# Reading a nanobody interface with ribosome-binding factor A

Target, ribosome-binding factor A: MKESLRMTRINELLQHEIATILEKIIDRESGCLVSVTEVNTTPDLRCAKVYISIFGSAESKKKYMKAVEKNRIYIQSLIASVIKIKYTPVLDFELDRRLEAGDKVLSIINDLDNDNPSNE

Starting nanobody binder, numbered sequentially along its chain: QVQLVESGGGLVQTGDSLRLSCAASGRTSRINYLGWFRQAPGKERELVAAIARLTSSTYYADFAKGRFTISRDNAKNMLYLRMSSLKPEDTAVYYCAAYATEYDGSERYYYPYWGQGTQVTVSS

Structure prediction before any mutation:
């Protein structure tokens, strides 16, 4: 069952704003490629799970997630100042293990036939 | 679905600069990462550089560091690769790639989209 259009819009807004905030407050020299891949906010708007994909060494991933957790309350305060919704959700940051488990962003050449590189 | 079209390739001389462009269309809001790959004759396709769609985080292969710059313009759905100090070893077909979230019912998965490639040839 699809999430409601309202919840989809809230999740996309949070995804964008959280990514912007992380860019501003987490060191550019982390040596890893980082994306906010999904935000899943509860319908009462009190909690949000934030999935972060990190391409890099296991050490780099740990350092990045540690920095994010250290700044959790600050990140929440920045969201509260920017987003006009009923509640500022408590953020639960989690590595997106589906992308990490595959590490497939960098290895997908071997998974795709070179004769069929077009959009599909 | 996502469609990617590269442009900007060509024949240049050693030491020249060149900018590749990639236009993305379709469900671009689902893209998590964008990247440039290259494939030289007789070699495997290799990553050149990647950038996150929503952050400024980037990754560069060792051969690209200091010479190549990846960038994006989300408002125009464009990805760029500025290549400087080009060498004959950089001769390859360059591919734009996008790694996007897709859904099969309620199940979420990640899917790579590729452009058709643009040839870059660097003469000595």
């Amino acid at each position: 069952m699809k999430e409601s259009l309202r919840m989809t819009r809230i999740n996309e807004l949070l995804q964008h704003e959280i990514a912007t905030i992380l860019e501003k407050i987490i060191d550019r020299e982390s040596g890893c490629l980082v994306s906010v891949t999904e935000v899943n906010t509860t319908p009462d708007l009190r909690c949000a799970k934030v999935y972060i994909s990190i391409f890099g060494s296991a050490e780099s991933k740990k350092k990045y997630m540690k920095a994010v957790e250290k700044n959790r309350i600050y990140i929440q305060s920045l969201i509260a100042s920017v987003i006009k919704i009923k509640y500022t959700p408590v953020l639960d940051f989690e590595l997106d293990r589906r992308l990490e488990a595959g590490d497939k962003v960098l290895s997908i050449i071997n998974d795709l036939d070179n004769d069929n590189p077009s959009n599909e | 679905q996502v469609q990617l079209v590269e442009s900007g390739g060509g024949l240049v001389q050693t030491g020249d600069s060149l900018r590749l462009s990639c236009a993305a269309s379709g469900r671009t809001s689902r893209i998590n990462y964008l990247g440039w790959f290259r494939q030289a004759p007789g070699k495997e396709r290799e990553l050149v550089a990647a950038i996150a769609r929503l952050t400024s985080s980037t990754y560069y292969a060792d051969f690209a560091k200091g010479r190549f710059t990846i960038s994006r313009d989300n408002a125009k759905n464009m990805l760029y690769l500025r290549m400087s100090s080009l060498k004959p070893e950089d001769t390859a077909v360059y591919y734009c790639a996008a790694y996007a979230t897709e859904y099969d019912g309620s199940e979420r998965y990640y899917y790579p989209y590729w452009g058709q490639g643009t040839q870059v040839t660097v003469s000595s």

All structures and changes in binding described here are computed predictions, not laboratory measurements.

## The CDR3 and CDR2 loops

What does R to W at position 108, in the binder's CDR3, do to binding?

Predicted affinity is lower than for the starting design, which remains the baseline, the best design so far. The arginine forms salt bridges with target E38 and D96, despite lying near the positive target R98. Tryptophan cannot pair with those acids, which may be why the mutant has no reliably modelled position on the target.

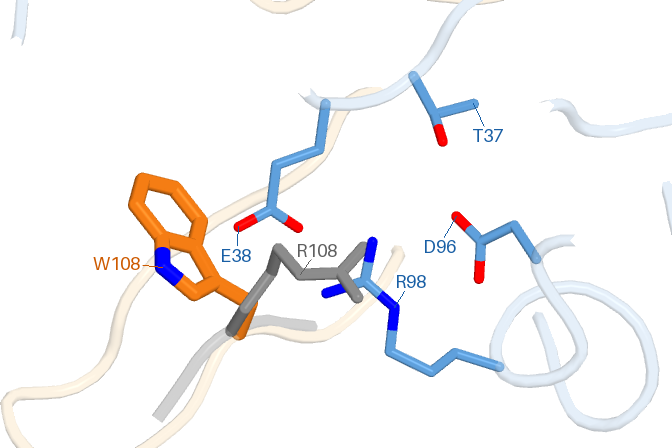
R to W at position 108, with the old side chain gray, the new one orange, and target residues including E38, D96 and R98 blue. Dashes in these pictures mark polar contacts in a single prediction; the text follows the consensus of the predictions, so the two can differ.

How does the binder fare with S to G at position 57, in CDR2?

This mutant is expected to be a weaker binder. The serine rests against target L33 and hydrogen bonds to the backbone of target V34. With glycine the arrangement of the complex is uncertain, but losing the side chain plausibly removes an anchor and loosens the loop.

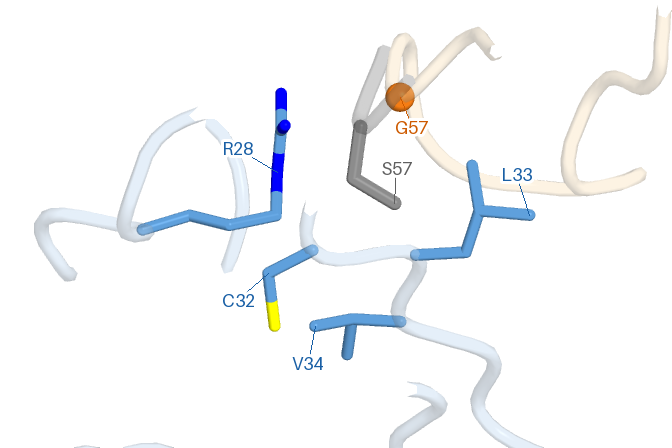
S to G at position 57, with target R28, C32, L33 and V34.

What follows from A to D at position 52, also in CDR2?

Predicted affinity is much lower, and the mutant cannot be placed with confidence. The alanine only grazes target L33 and V34. Aspartate probably forces a larger, charged group against this nonpolar stretch of strand, where it would shed water without finding an opposite charge.

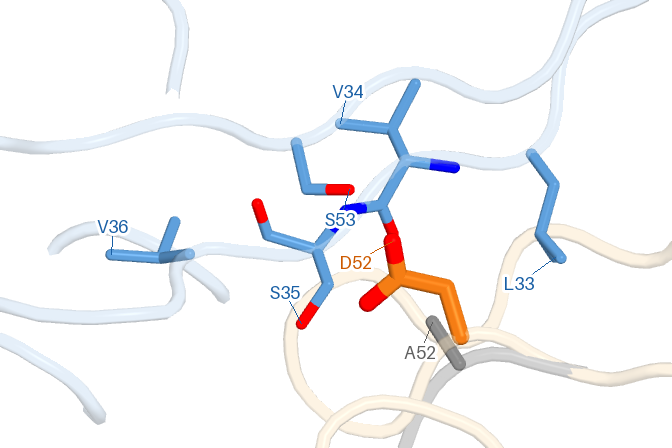
A to D at position 52, overlaid on the baseline's pose beside target L33, V34 and S35.

What is the effect of P to L at position 112, in CDR3?

Predicted affinity is higher, and this mutant becomes the baseline. The proline lies against target L112, whereas the new leucine finds no consistent partner. The binder shifts on the target, and its framework L47 loses contact with target L106. These contacts do not explain the gain, though removing proline's backbone constraint may let the loop settle differently.

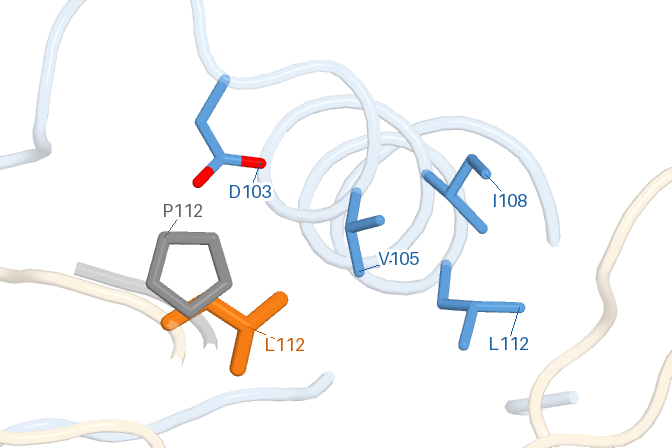
P to L at binder position 112, with target D103, V105, I108 and L112.

## Tyrosines around target L33 and L99

How does Y to S at position 59, in CDR2, compare with the baseline?

It is expected to give a weaker binder. Both tyrosine and serine touch target L33, so the partner stays the same. The likely difference is that a small polar side chain covers a leucine less well than a broad aromatic ring does.

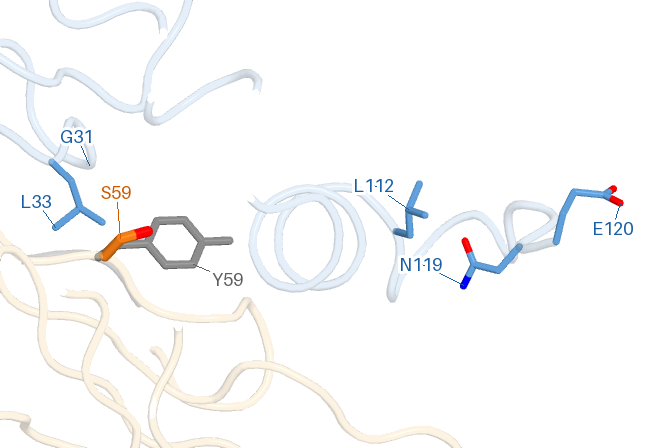
Y to S at position 59, with target G31, L33 and L112.

And what about Y to E at position 59?

Here predicted affinity is far lower, and no dependable binding geometry emerges. The ring that meets target L33 is gone, as with serine, and a negative charge beside that nonpolar residue could account for the larger penalty. The baseline keeps its tyrosine.

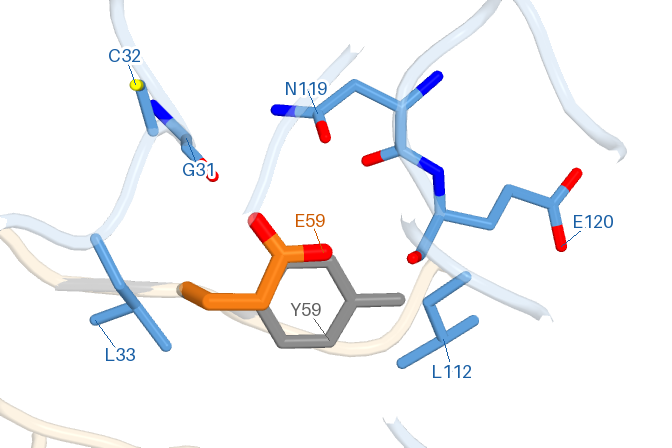
Y to E at position 59, overlaid on the baseline's pose with target G31, L33, L112 and E120.

What happens with Y to W at position 99, in CDR3?

The mutant has lower predicted affinity. Tyrosine sits against target L99 and L106, while tryptophan meets target V105 and I109 instead. The larger ring still finds hydrophobic partners, but they apparently do not make up for the leucines it leaves.

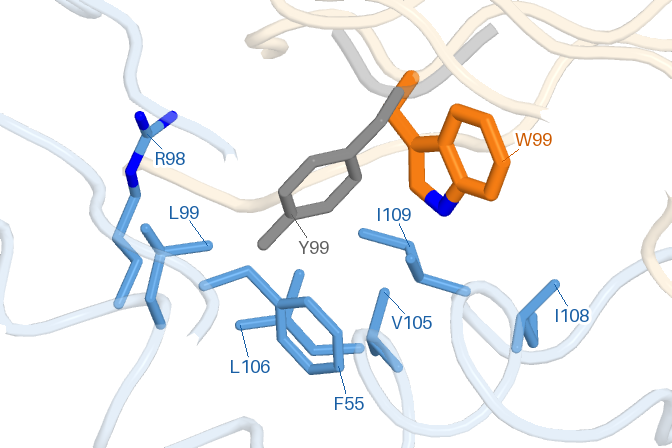
Y to W at binder position 99, with target L99, V105, L106 and I109.

In CDR1, what comes of Y to L at position 33?

A much weaker binder is expected. The tyrosine nestles among target L33, V34, S35, S53 and F55, hydrogen bonding to the backbone of S35 and to both the backbone and side chain of S53. The leucine mutant's placement is unresolved. Leucine has neither the ring nor the hydroxyl, suggesting that hydrophobicity alone is not enough here.

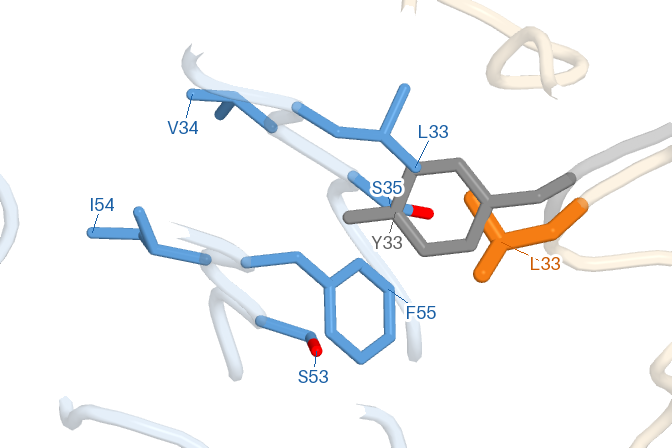
Y to L at binder position 33, with target L33, V34, S35, S53 and F55.

## Around target A19, E23 and D96

Where does T to M at position 55, in CDR2, leave the design?

Its predicted affinity is higher, so the mutation joins L112 in the baseline. Threonine hydrogen bonds to the backbone of target V34. Methionine gives up that bond and lies against target A19, L22 and E23 on a helix and V34 and S35 on a strand. Binder S56 also gains a backbone hydrogen bond with target E23. The long, flexible side chain seems to fill the space between helix and strand.

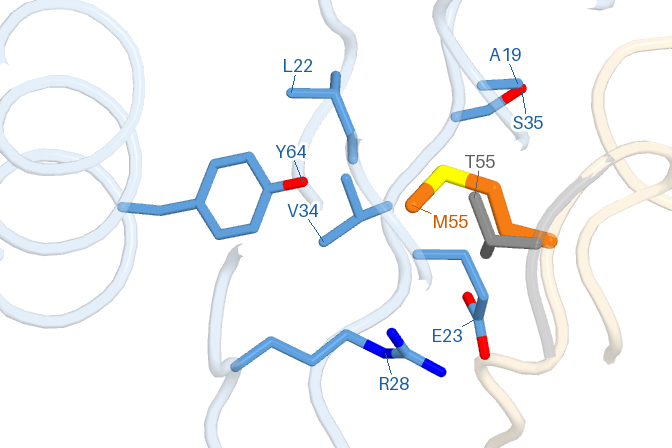
T to M at position 55, with target A19, L22, E23, V34 and S35.

How does binding respond to Y to I at position 110, in CDR3?

Predicted affinity is about the same, and the baseline retains tyrosine. That residue hydrogen bonds to target T37 and D96 and leans on D96 and L99. Isoleucine loses the bonds but contacts target R98 and L99. Its packing may offset the loss, or the bonds may be worth little in competition with water.

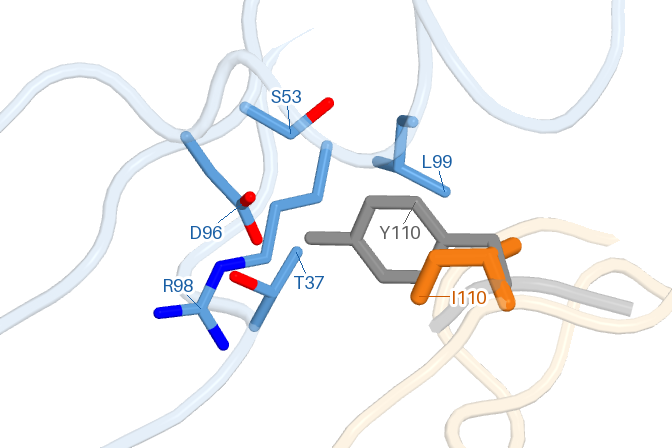
Y to I at position 110, with target T37, D96, R98 and L99.

Back in CDR2, what does S to G at position 56 do?

It lowers predicted affinity. Serine hydrogen bonds to target E23 and R28, with a further bond from its backbone to E23. Glycine merely brushes R28, and binder M55 loses its contact with target E23. The serine may therefore both grip the target and steady its neighbor.

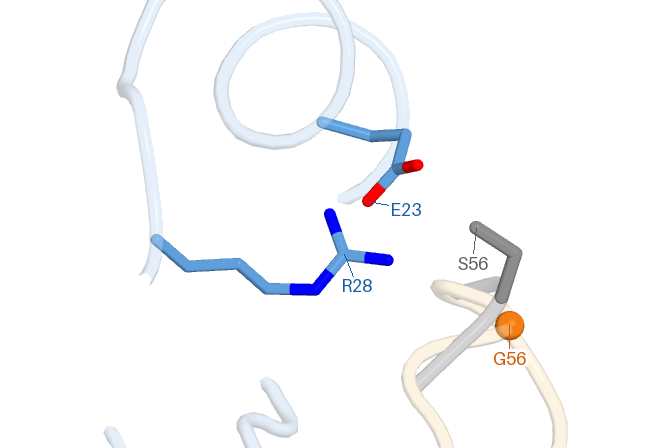
S to G at position 56, with target E23 and R28.

What results from L to F at position 54, in the same loop?

The result is expected to be a weaker binder. Leucine spans target Q15, H16 and A19 on the helix, but phenylalanine keeps only Q15. Binder Y33 gains contact with target L99 while losing its contact with V34 and its bond to the S35 backbone. The rigid ring seems to fit the helix less well and to disturb nearby packing.

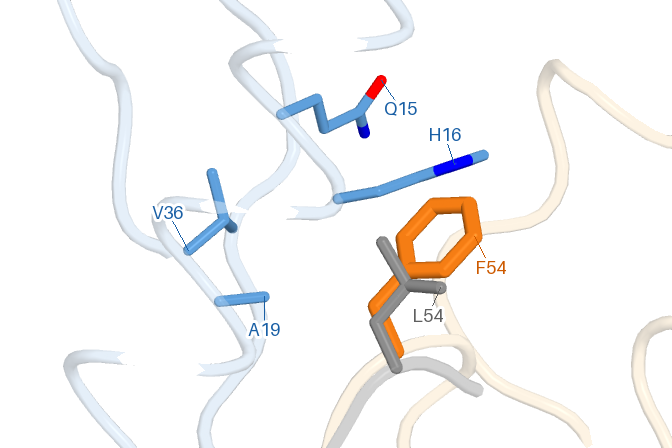
L to F at position 54, with target Q15, H16 and A19.

How does L to Y at position 54 turn out?

Predicted affinity is again lower than the baseline's. Tyrosine reaches target Q15 and H16, and binder Y59 picks up a contact with target G31. Both aromatic replacements lose target A19, which suggests that leucine's branched shape is a closer match to this helix surface.

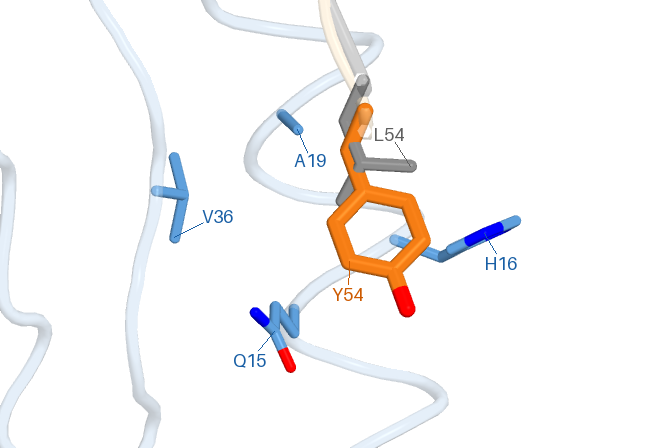
L to Y at position 54, with target Q15, H16 and A19.

What is the outcome of M to E at position 55?

This mutant is expected to be a far weaker binder. Glutamate still touches target A19 and S35 and adds a hydrogen bond to the backbone of target V36, but loses methionine's contacts with L22, E23 and V34. The new bond probably cannot repay the cost of placing a charge in a largely nonpolar site near the acidic target E23.

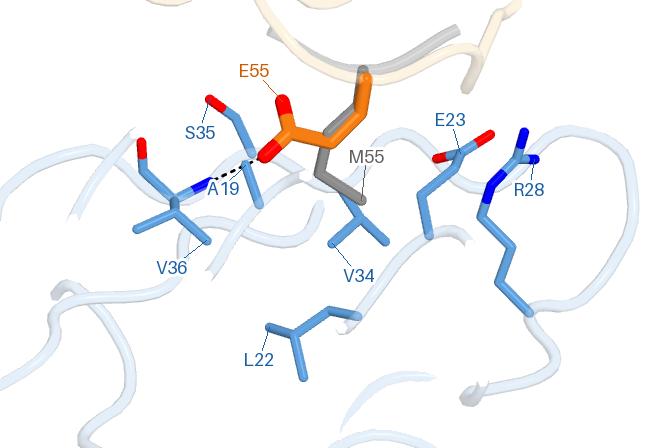
M to E at position 55, with target A19, L22, E23, V34, S35 and V36.

## CDR3's margin and the CDR2 tip

What does Y to K at position 111, in CDR3, mean for binding?

The mutant is expected to be a stronger binder, and K111 is carried forward with M55 and L112. Neither tyrosine nor lysine makes a lasting contact with the target, so the contacts offer no explanation. An indirect effect on loop shape or overall charge is possible.

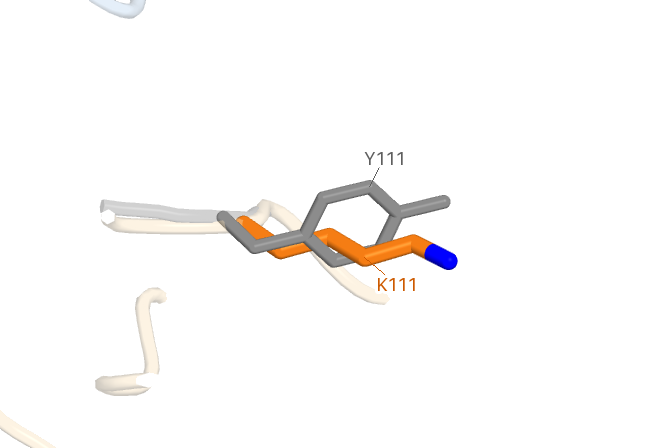
Y to K at position 111, with no target residue close enough to be drawn.

How does L to S at position 54, in CDR2, measure up?

Predicted affinity is lower. Serine makes a hydrogen bond to target S35 but gives up leucine's packing against target Q15, H16 and A19. Binder Y99 also loses touch with target L106. Taken with the aromatic mutants, this points to a need for a medium-sized nonpolar side chain that reaches A19.

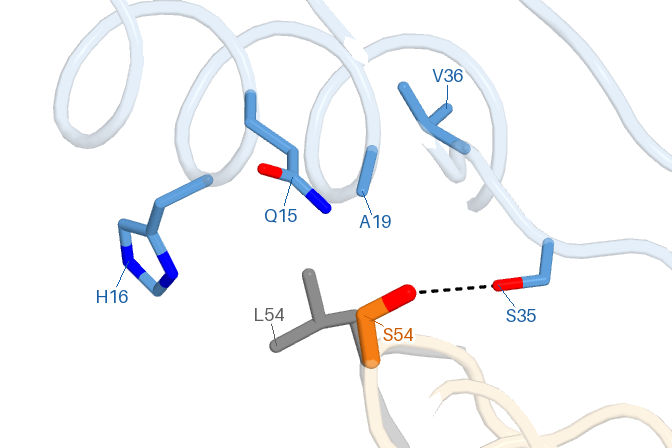
L to S at position 54, with target Q15, H16, A19 and S35.

What happens to binding with S to R at position 56?

A weaker binder is expected, so serine stays. Arginine lies along target E23 and makes backbone hydrogen bonds with E23 and R28, but lacks serine's side-chain bond to E23. Elsewhere, binder S57 gains a bond to the backbone of target C32, and binder L47 loses target I109. Glycine lacks the same side-chain bond, which hints that it matters. Arginine forms no salt bridge here, although an opposite charge is close by.

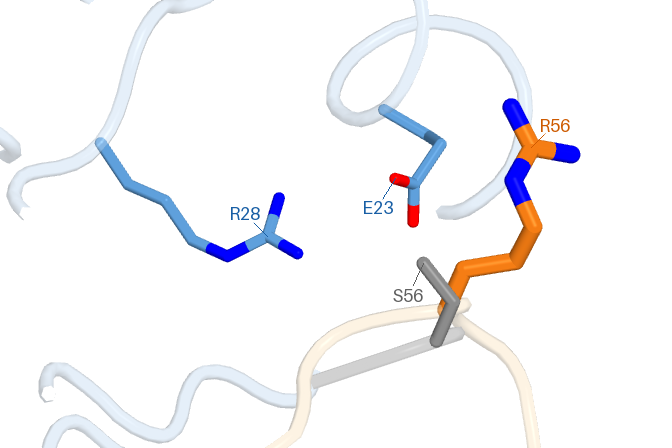
S to R at position 56, with target E23 and R28.

## The interface as a whole

The best design combines P to L at position 112, T to M at position 55 and Y to K at position 111. Its predicted affinity is much higher than the starting design's, and its interface is modelled with moderate confidence.

Its sequence: QVQLVESGGGLVQTGDSLRLSCAASGRTSRINYLGWFRQAPGKERELVAAIARLMSSTYYADFAKGRFTISRDNAKNMLYLRMSSLKPEDTAVYYCAAYATEYDGSERYYKLYWGQGTQVTVSS

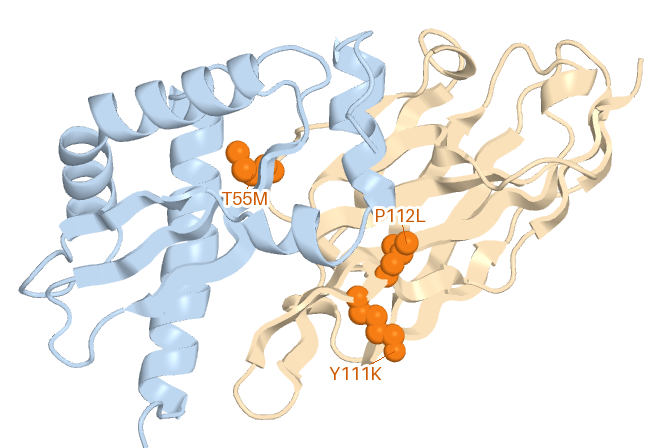
The whole final complex, with the target pale blue, the binder pale orange and the side chains that differ from the start as orange spheres.

Along the target's strands, the predictions favor tyrosine at binder position 33, combining packing with hydrogen bonds, supported by serine at 57 and a small, uncharged alanine at 52. Toward the helix bearing target A19 and E23, they favor leucine at binder position 54, a long nonpolar methionine at 55 and a hydrogen-bonding serine at 56.

In CDR3, they favor arginine at 108 to pair with target E38 and D96, and tyrosine at 99 against target L99 and L106. Position 110 accepts tyrosine or isoleucine. Binder K111 and L112 are favored for less clear reasons, although that leucine does touch target V105 in the final complex. Tyrosine is also preferred at 59 in CDR2, where it ends up against target I109.

The predictions argue most strongly against acidic side chains at binder positions 52, 55 and 59, and against leucine at 33. They also disfavor glycine at 56 or 57, arginine at 56, serine at 54 or 59, and bulkier rings at 54, 99 or 108.